Designing a minibinder against a Segatella copri glycosyltransferase

A phenylalanine at the end of an open strand edge marks this site on a Segatella copri glycosyltransferase, beside a helix bearing tyrosine, valine and leucine. The binder has 65 residues. Every structure here is a computed prediction, and every outcome comes from scoring its interface, with nothing measured.

Target: MEKKKEEVTELTDYKWFCFNGEPFMMYVSHDNAEHATTDFFDMNYNRLPLRMKDPNSDNPPAKPKEFEEMREYAKVLSRHIPFLRVDFYVISHKVYFGELTFFHNAGFCKVKPDKWNIKLGKLVKL

Starting binder: MRSDSRKEYLELLRDLIERFLSGEISAEEFERELEKLGFKVRAELNDDGNVVRIRFPYSEFIRRR

Predicted structure:
Amino acid sequence: MEKKKEEVTELTDYKWFCFNGEPFMMYVSHDNAEHATTDFFDMNYNRLPLRMKDPNSDNPPAKPKEFEEMREYAKVLSRHIPFLRVDFYVISHKVYFGELTFFHNAGFCKVKPDKWNIKLGKLVKL
Amino acid sequence: MRSDSRKEYLELLRDLIERFLSGEISAEEFERELEKLGFKVRAELNDDGNVVRIRFPYSEFIRRR
């Protein structure tokens, strides 16, 4: 099995869950063909006890230098929107817009434990 | 100043999104306005014709190497 060759690709994808201008949590996935992890963080960069289909990493990523910059962009973009997922790429310490995802129903990716799905769904109604 | 330009860009995008979600403009108008702003974006529509995702091509920001 060959070691991953991603050191030259300094691209990291950050996905922000925002509710009416309030970023609530952010998650980061690390992906290769055989092993993928996803870690969720609150706005103080504390890892949250939830997962999607991929397990949490044994070595979660450090807080990016661009965290507060992304937070401010996510805040502006999500104002007056009940739910918006904002995806950013960070490439060589620069933030790029990646994707905006709109859900008008509770179309979140399911997480575990299920109490988090309920919690997230209740935030949309605010 | 680059941060000022980025903030202006962000505010234009936010205003356009708000008008689309409020129903002030249609999905077709929303896509046209995005193109006028220089976004070469891919919009994903659901079966009702509503935009559910906007992707900004990775190459638009990186391929200037």
């Amino acid at each position: 099995m060959e070691k991953k060759k991603e050191e030259v690709t300094e691209l990291t994808d950050y996905k922000w869950f925002c509710f009416n201008g309030e970023p609530f949590m952010m998650y980061v996935s690390h992906d290769n063909a055989e092993h993928a992890t996803t870690d969720f963080f609150d706005m103080n960069y504390n890892r949250l006890p939830l997962r999607m289909k991929d397990p949490n990493s044994d070595n979660p990523p450090a807080k990016p230098k661009e965290f507060e910059e992304m937070r401010e962009y996510a805040k502006v973009l999500s104002r007056h929107i009940p739910f918006l997922r904002v995806d950013f790429y960070v490439i060589s310490h620069k933030v790029y817009f990646g994707e905006l995802t709109f859900f008008h129903n509770a179309g979140f990716c399911k997480v575990k434990p299920d109490k988090w799905n309920i919690k997230l769904g209740k935030l949309v109604k605010l | 100043m680059r941060s000022d330009s980025r903030k202006e860009y962000l505010e234009l995008l936010r205003d356009l999104i708000e008008r689309f979600l409020s129903g002030e403009i249609s999905a077709e108008e929303f896509e046209r306005e995005l193109e006028k702003l220089g976004f070469k974006v891919r919009a994903e529509l659901n079966d009702d014709g509503n935009v559910v995702r906007i992707r900004f091509p990775y190459s638009e920001f990186i391929r200037r190497r």

The binder's first helix lies against target Tyr73, Val76 and Leu77, while its second strand pairs with target Gly98, Leu100 and Phe102. Each variant mutates the reference, the best binder so far.

1. What do R14Y, I54L, F56D and F61Y do together? Result: They are predicted to be harmful. No reliable pose emerges. In the reference, binder Ile54 and Phe56 pair with the target strand and cover its hydrophobic side chains. Aspartate probably suits that surface poorly, though any of the four mutations could contribute.

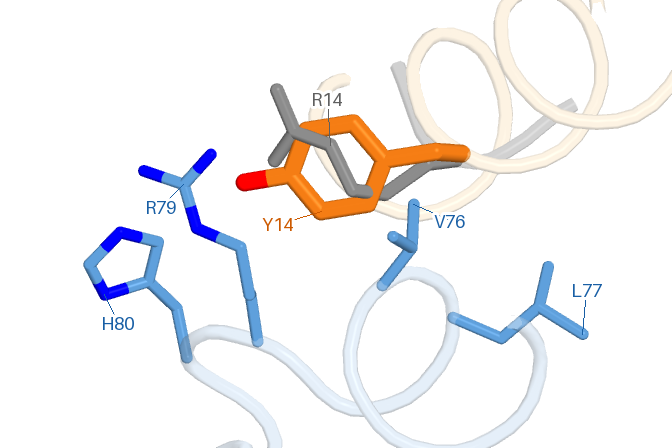
R14Y near target Val76, Leu77, Arg79 and His80, with the old side chain gray, the new one orange and target residues blue. Dashes in these pictures mark polar contacts in a single prediction; some don't hold up in repeat predictions, and the text doesn't count them.

2. How does the binder respond to L10Y, L13R and N46S? Result: The variant is inferior by the score. Its placement becomes uncertain. Binder Leu10 normally nestles among target Tyr73, Val76, Leu77 and Phe97, and Leu13 also meets that leucine. Tyrosine may crowd this oily patch, and arginine brings charge to it.

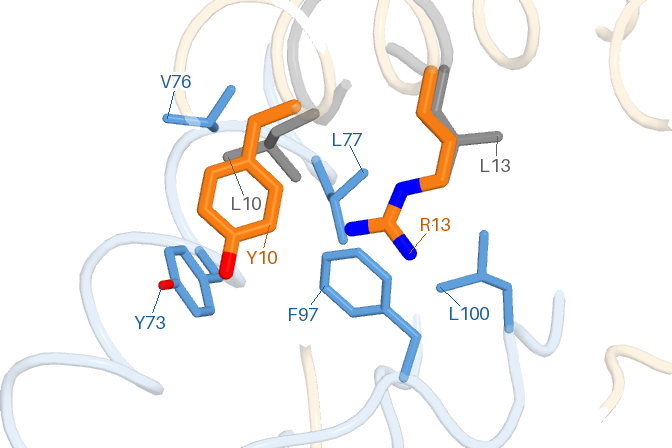
L10Y and L13R laid onto the earlier pose, near target Tyr73, Val76, Leu77 and Phe97.

3. What follows from R14M, N46Q, R53Y and F56Y? Result: The prediction is that they are harmful. Again the model cannot place the binder confidently. Tyrosine cannot reproduce binder Arg53's salt bridge to target Glu99, one possible cause among several.

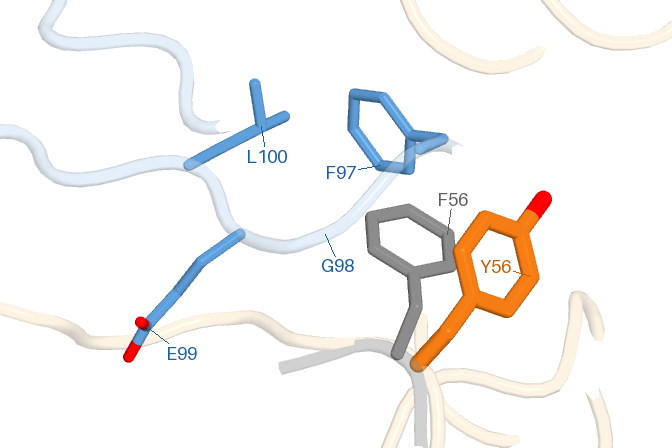
F56Y beside target Phe97, Gly98, Glu99 and Leu100.

4. What about F61V alone, in the third helix? Result: It is predicted to be harmless. Binder Phe61 rests on target Tyr96, whereas the smaller valine makes no lasting contact, suggesting that this ring contributes little.

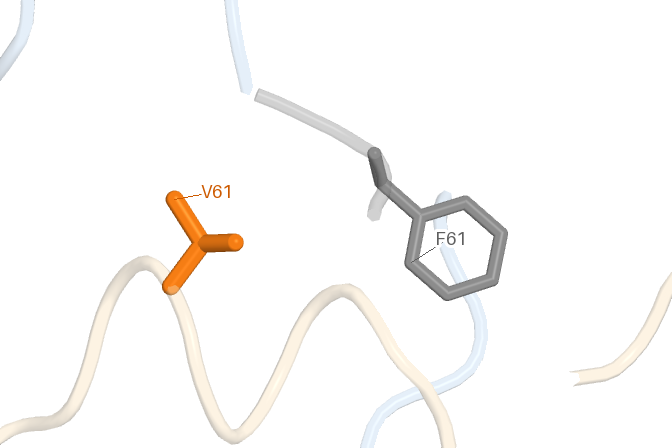
F61V, with the old binder laid onto the new pose and no target residue close enough to draw.

5. How do R14Q, F56Y and F61M compare? Result: The variant is about level by the score. Binder Gln14 removes a positive charge near target Arg79 and hydrogen-bonds to its backbone. Binder Tyr56 and Met61 both touch target Phe97, but position 56 loses its backbone bond to target Gly98. Gains and losses may cancel, and F56Y evidently does not always disrupt docking.

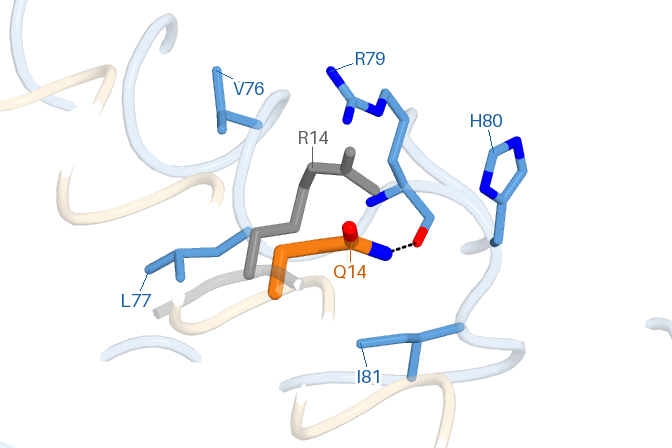
R14Q near target Val76, Leu77, Arg79 and His80.

6. What does Y58N do in the third helix? Result: It is predicted to be helpful, and becomes the reference. Binder Tyr58 lies against target Leu11, Tyr89 and Ile91, while asparagine has no steady partner. The pose shifts, bringing binder Ile17 to target Ile81 and binder Arg53 to target Thr101, though other packing is lost. The contacts do not clearly explain the gain.

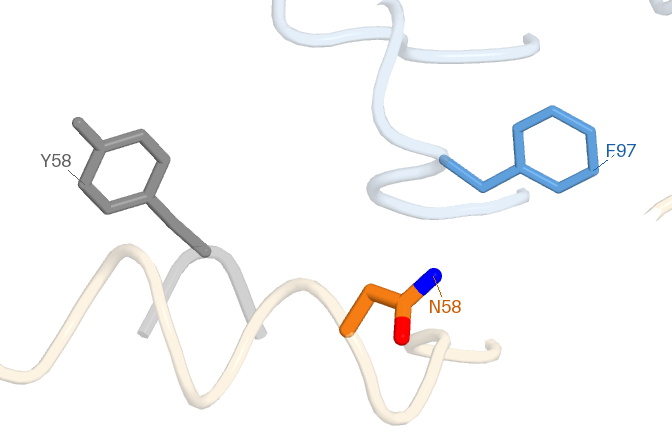
Y58N near target Phe97, with the old binder laid onto the new pose.

7. What happens with V51F, I54K and F56N? Result: The variant is far inferior by the score. No dependable pose remains. Two hydrophobic residues of the binder's strand become polar, which likely disfavors their places against target Phe97, Leu100 and Phe102. The bulkier Phe51 in the binder's loop may also contribute.

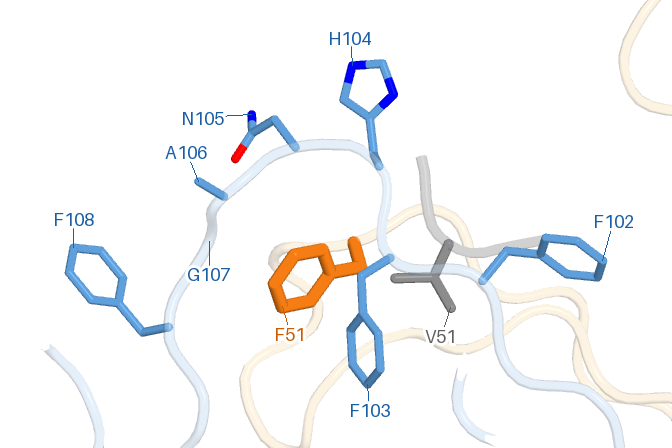
V51F near target Phe102, Phe103 and His104.

8. Where do R6A, F20L and L34A lead? Result: They are predicted to be very helpful, giving a new reference. Binder Arg6's hydrogen bond to the target Val95 backbone disappears, and Ala6 only grazes target Tyr73. Positions 20 and 34 make no steady target contact before or after. In a shifted pose, binder Leu10 regains target Val76, binder Leu21 regains target Phe102, and binder Glu11 forms a salt bridge with target Arg79. Smaller side chains may let the helix settle better, but none earns individual credit.

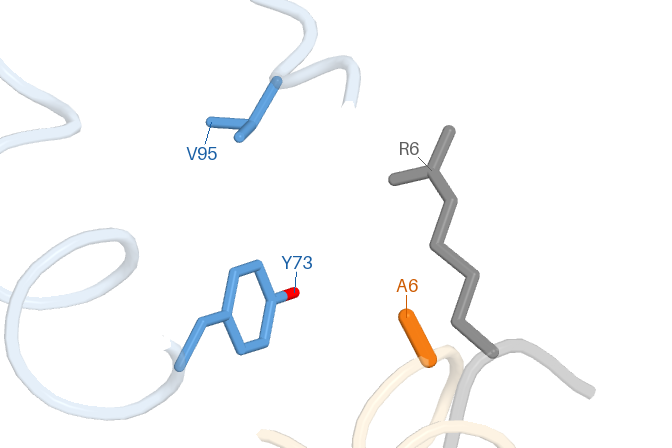
R6A near target Tyr73 and Val95.

9. How do E11Q, E18M, R53Q and I54A fare? Result: By the score, this variant is inferior. Neutral glutamines give up the binder's salt bridges to target Arg79 and Glu99. Binder Ala54 keeps its backbone bond but no longer packs against target Leu100. These losses plausibly outweigh binder Met18's new contacts with target His80 and Ile81.

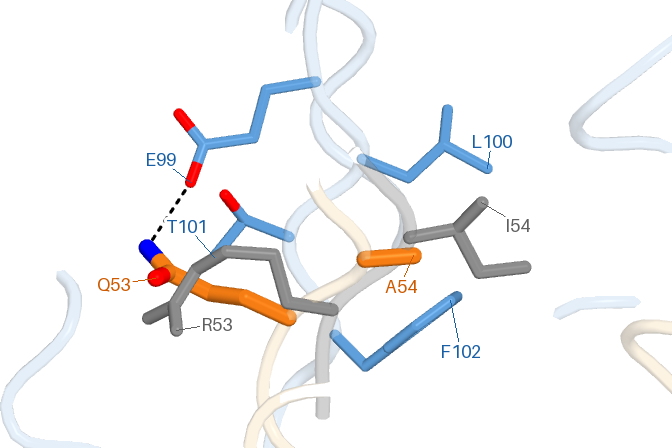
R53Q and I54A beside target Glu99, Leu100, Thr101 and Phe102.

10. What is the effect of K7M, E18Q, V52A and F56L? Result: They are predicted to be very harmful. Binder Met7 trades a salt bridge with target Glu72 for packing, and binder Glu11 loses its bridge to target Arg79. The strand's backbone bonds survive, but binder Leu56 no longer reaches target Leu100. Losing both charge pairs may matter, although the mutations cannot be separated.

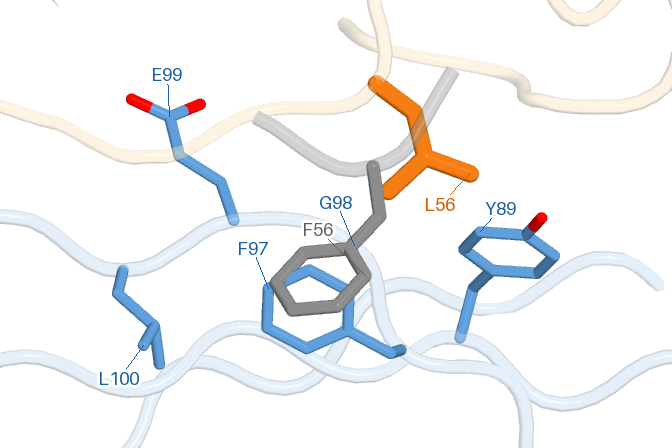
F56L near target Tyr89, Phe97, Gly98 and Leu100.

11. What does F61T change? Result: The mutation is predicted to be harmless. Binder Phe61 now only brushes target Ile91, and threonine touches target Tyr96 instead, apparently an unimportant exchange.

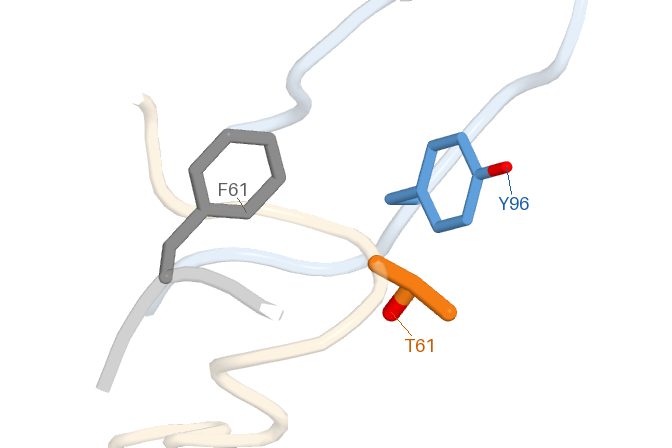
F61T near target Tyr96, with the old binder laid onto the new pose.

12. And L13F by itself? Result: The score is essentially unchanged. Binder Leu13 has no steady contact in this reference, while the larger ring reaches target Leu77. That hydrophobic match brings no clear benefit.

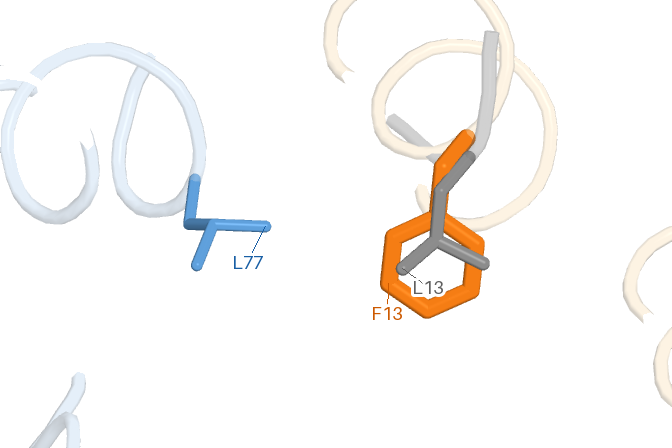
L13F beside target Leu77.

13. What comes of L10V, E11V, I17V and V51F? Result: This combination is far inferior by the score. Binder Val10 keeps the leucine's partners, but Val11 cannot form a salt bridge with target Arg79. Binder Phe51 loses the backbone bond to target His104 and most contact with target Phe102. Valine also favors helices poorly, so three together may destabilize the first helix.

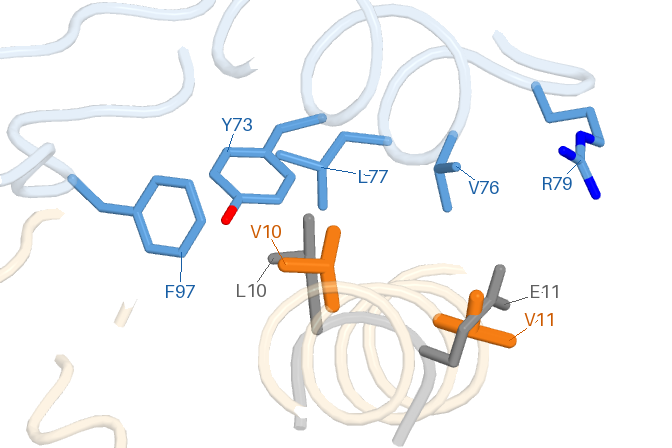
L10V and E11V near target Tyr73, Val76, Leu77 and Arg79.

14. How do A6L, L13F, R14H and V52I perform? Result: The variant is superior by the score and becomes the reference. Binder Leu6 packs against target Tyr73, Phe13 reaches target Leu77, and Ile52 keeps the backbone bond to target Phe102. Binder His14, largely uncharged, hydrogen-bonds to the target Arg79 backbone and probably eases the repulsion between two arginines. L13F alone was neutral, so the gain presumably involves the other mutations.

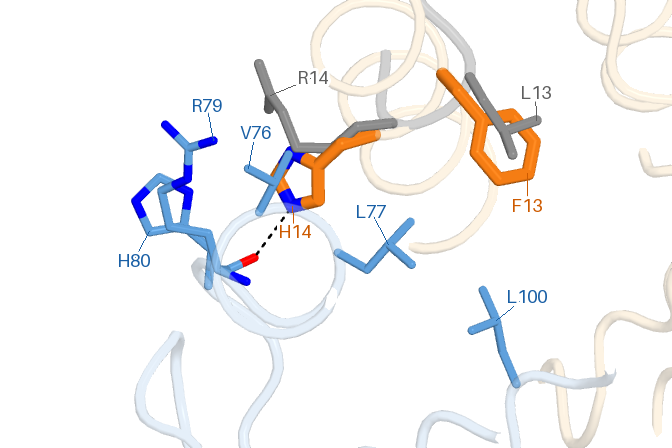
R14H and L13F near target Val76, Leu77, Arg79 and His80.

15. What do D4R, E18M, R55K and I62G bring? Result: Together they are predicted to be harmless. Binder Met18 exchanges a hydrogen bond to target His80 for added packing on target Ile81, and Lys55 stays against target Glu99. Binder Gly62 gives up Ile62's contacts with target Leu11, Tyr89, Ile91 and Tyr96, suggesting that this patch is dispensable or its loss is offset.

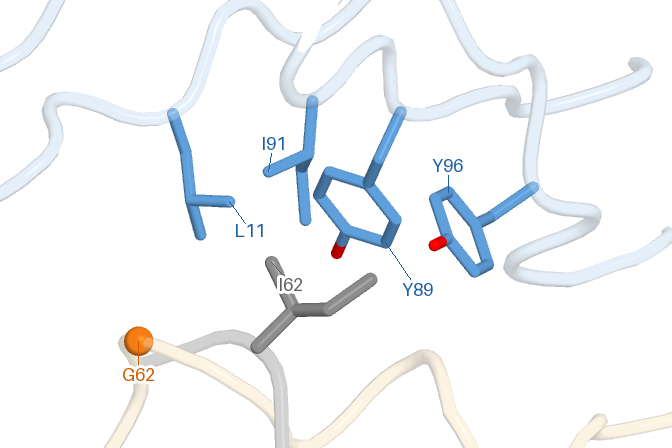
I62G near target Leu11, Tyr89, Ile91 and Tyr96.

16. How does F61V behave in this reference? Result: It scores about the same. Neither side chain steadily touches the target, and a new hydrogen bond from binder Ser59 to the target Phe97 backbone brings no evident gain.

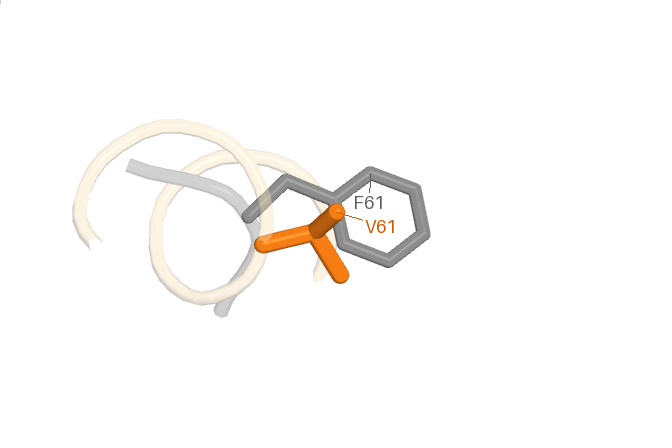
F61V, with no target residue close enough to draw.

The best design is variant 14, far superior to the start by the score, with a confidently predicted interface. It carries R6L, L13F, R14H, F20L, L34A, V52I and Y58N.

Final binder: MRSDSLKEYLELFHDLIERLLSGEISAEEFEREAEKLGFKVRAELNDDGNVIRIRFPNSEFIRRR

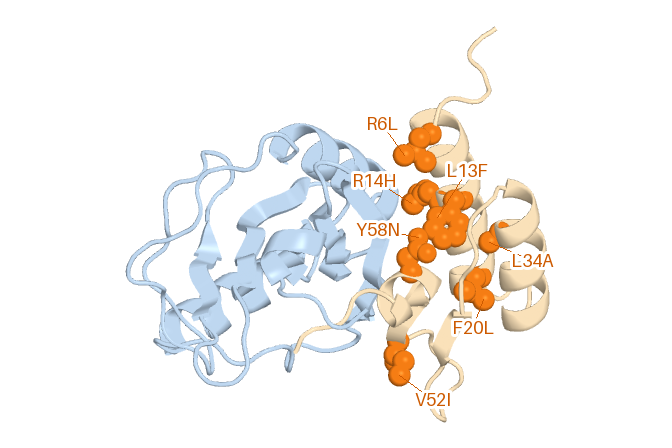
The final complex, with the target pale blue, the binder pale orange and side chains that differ from the start as orange spheres.

For this target, the predictions favor a hydrophobic helix face, with binder Leu6, Leu10 and Phe13 over target Tyr73, Val76 and Leu77, and binder Ile17 and Leu21 against target Phe102. Around it, they favor a positive charge at binder position 7 for target Glu72, a negative one at 11 for target Arg79, and a neutral hydrogen-bonding residue at 14.

They also favor a binder strand paired through positions 52, 54 and 56, with hydrophobic Ile54 and Phe56, preceded by a compact Val51. Binder position 58 does better as asparagine than tyrosine, and 61 tolerates varied side chains. Avoid charges at binder positions 13, 54 and 56, bulk at 51, and loss of the helix's salt bridges, bearing in mind that these cautions rest on mutations made in groups.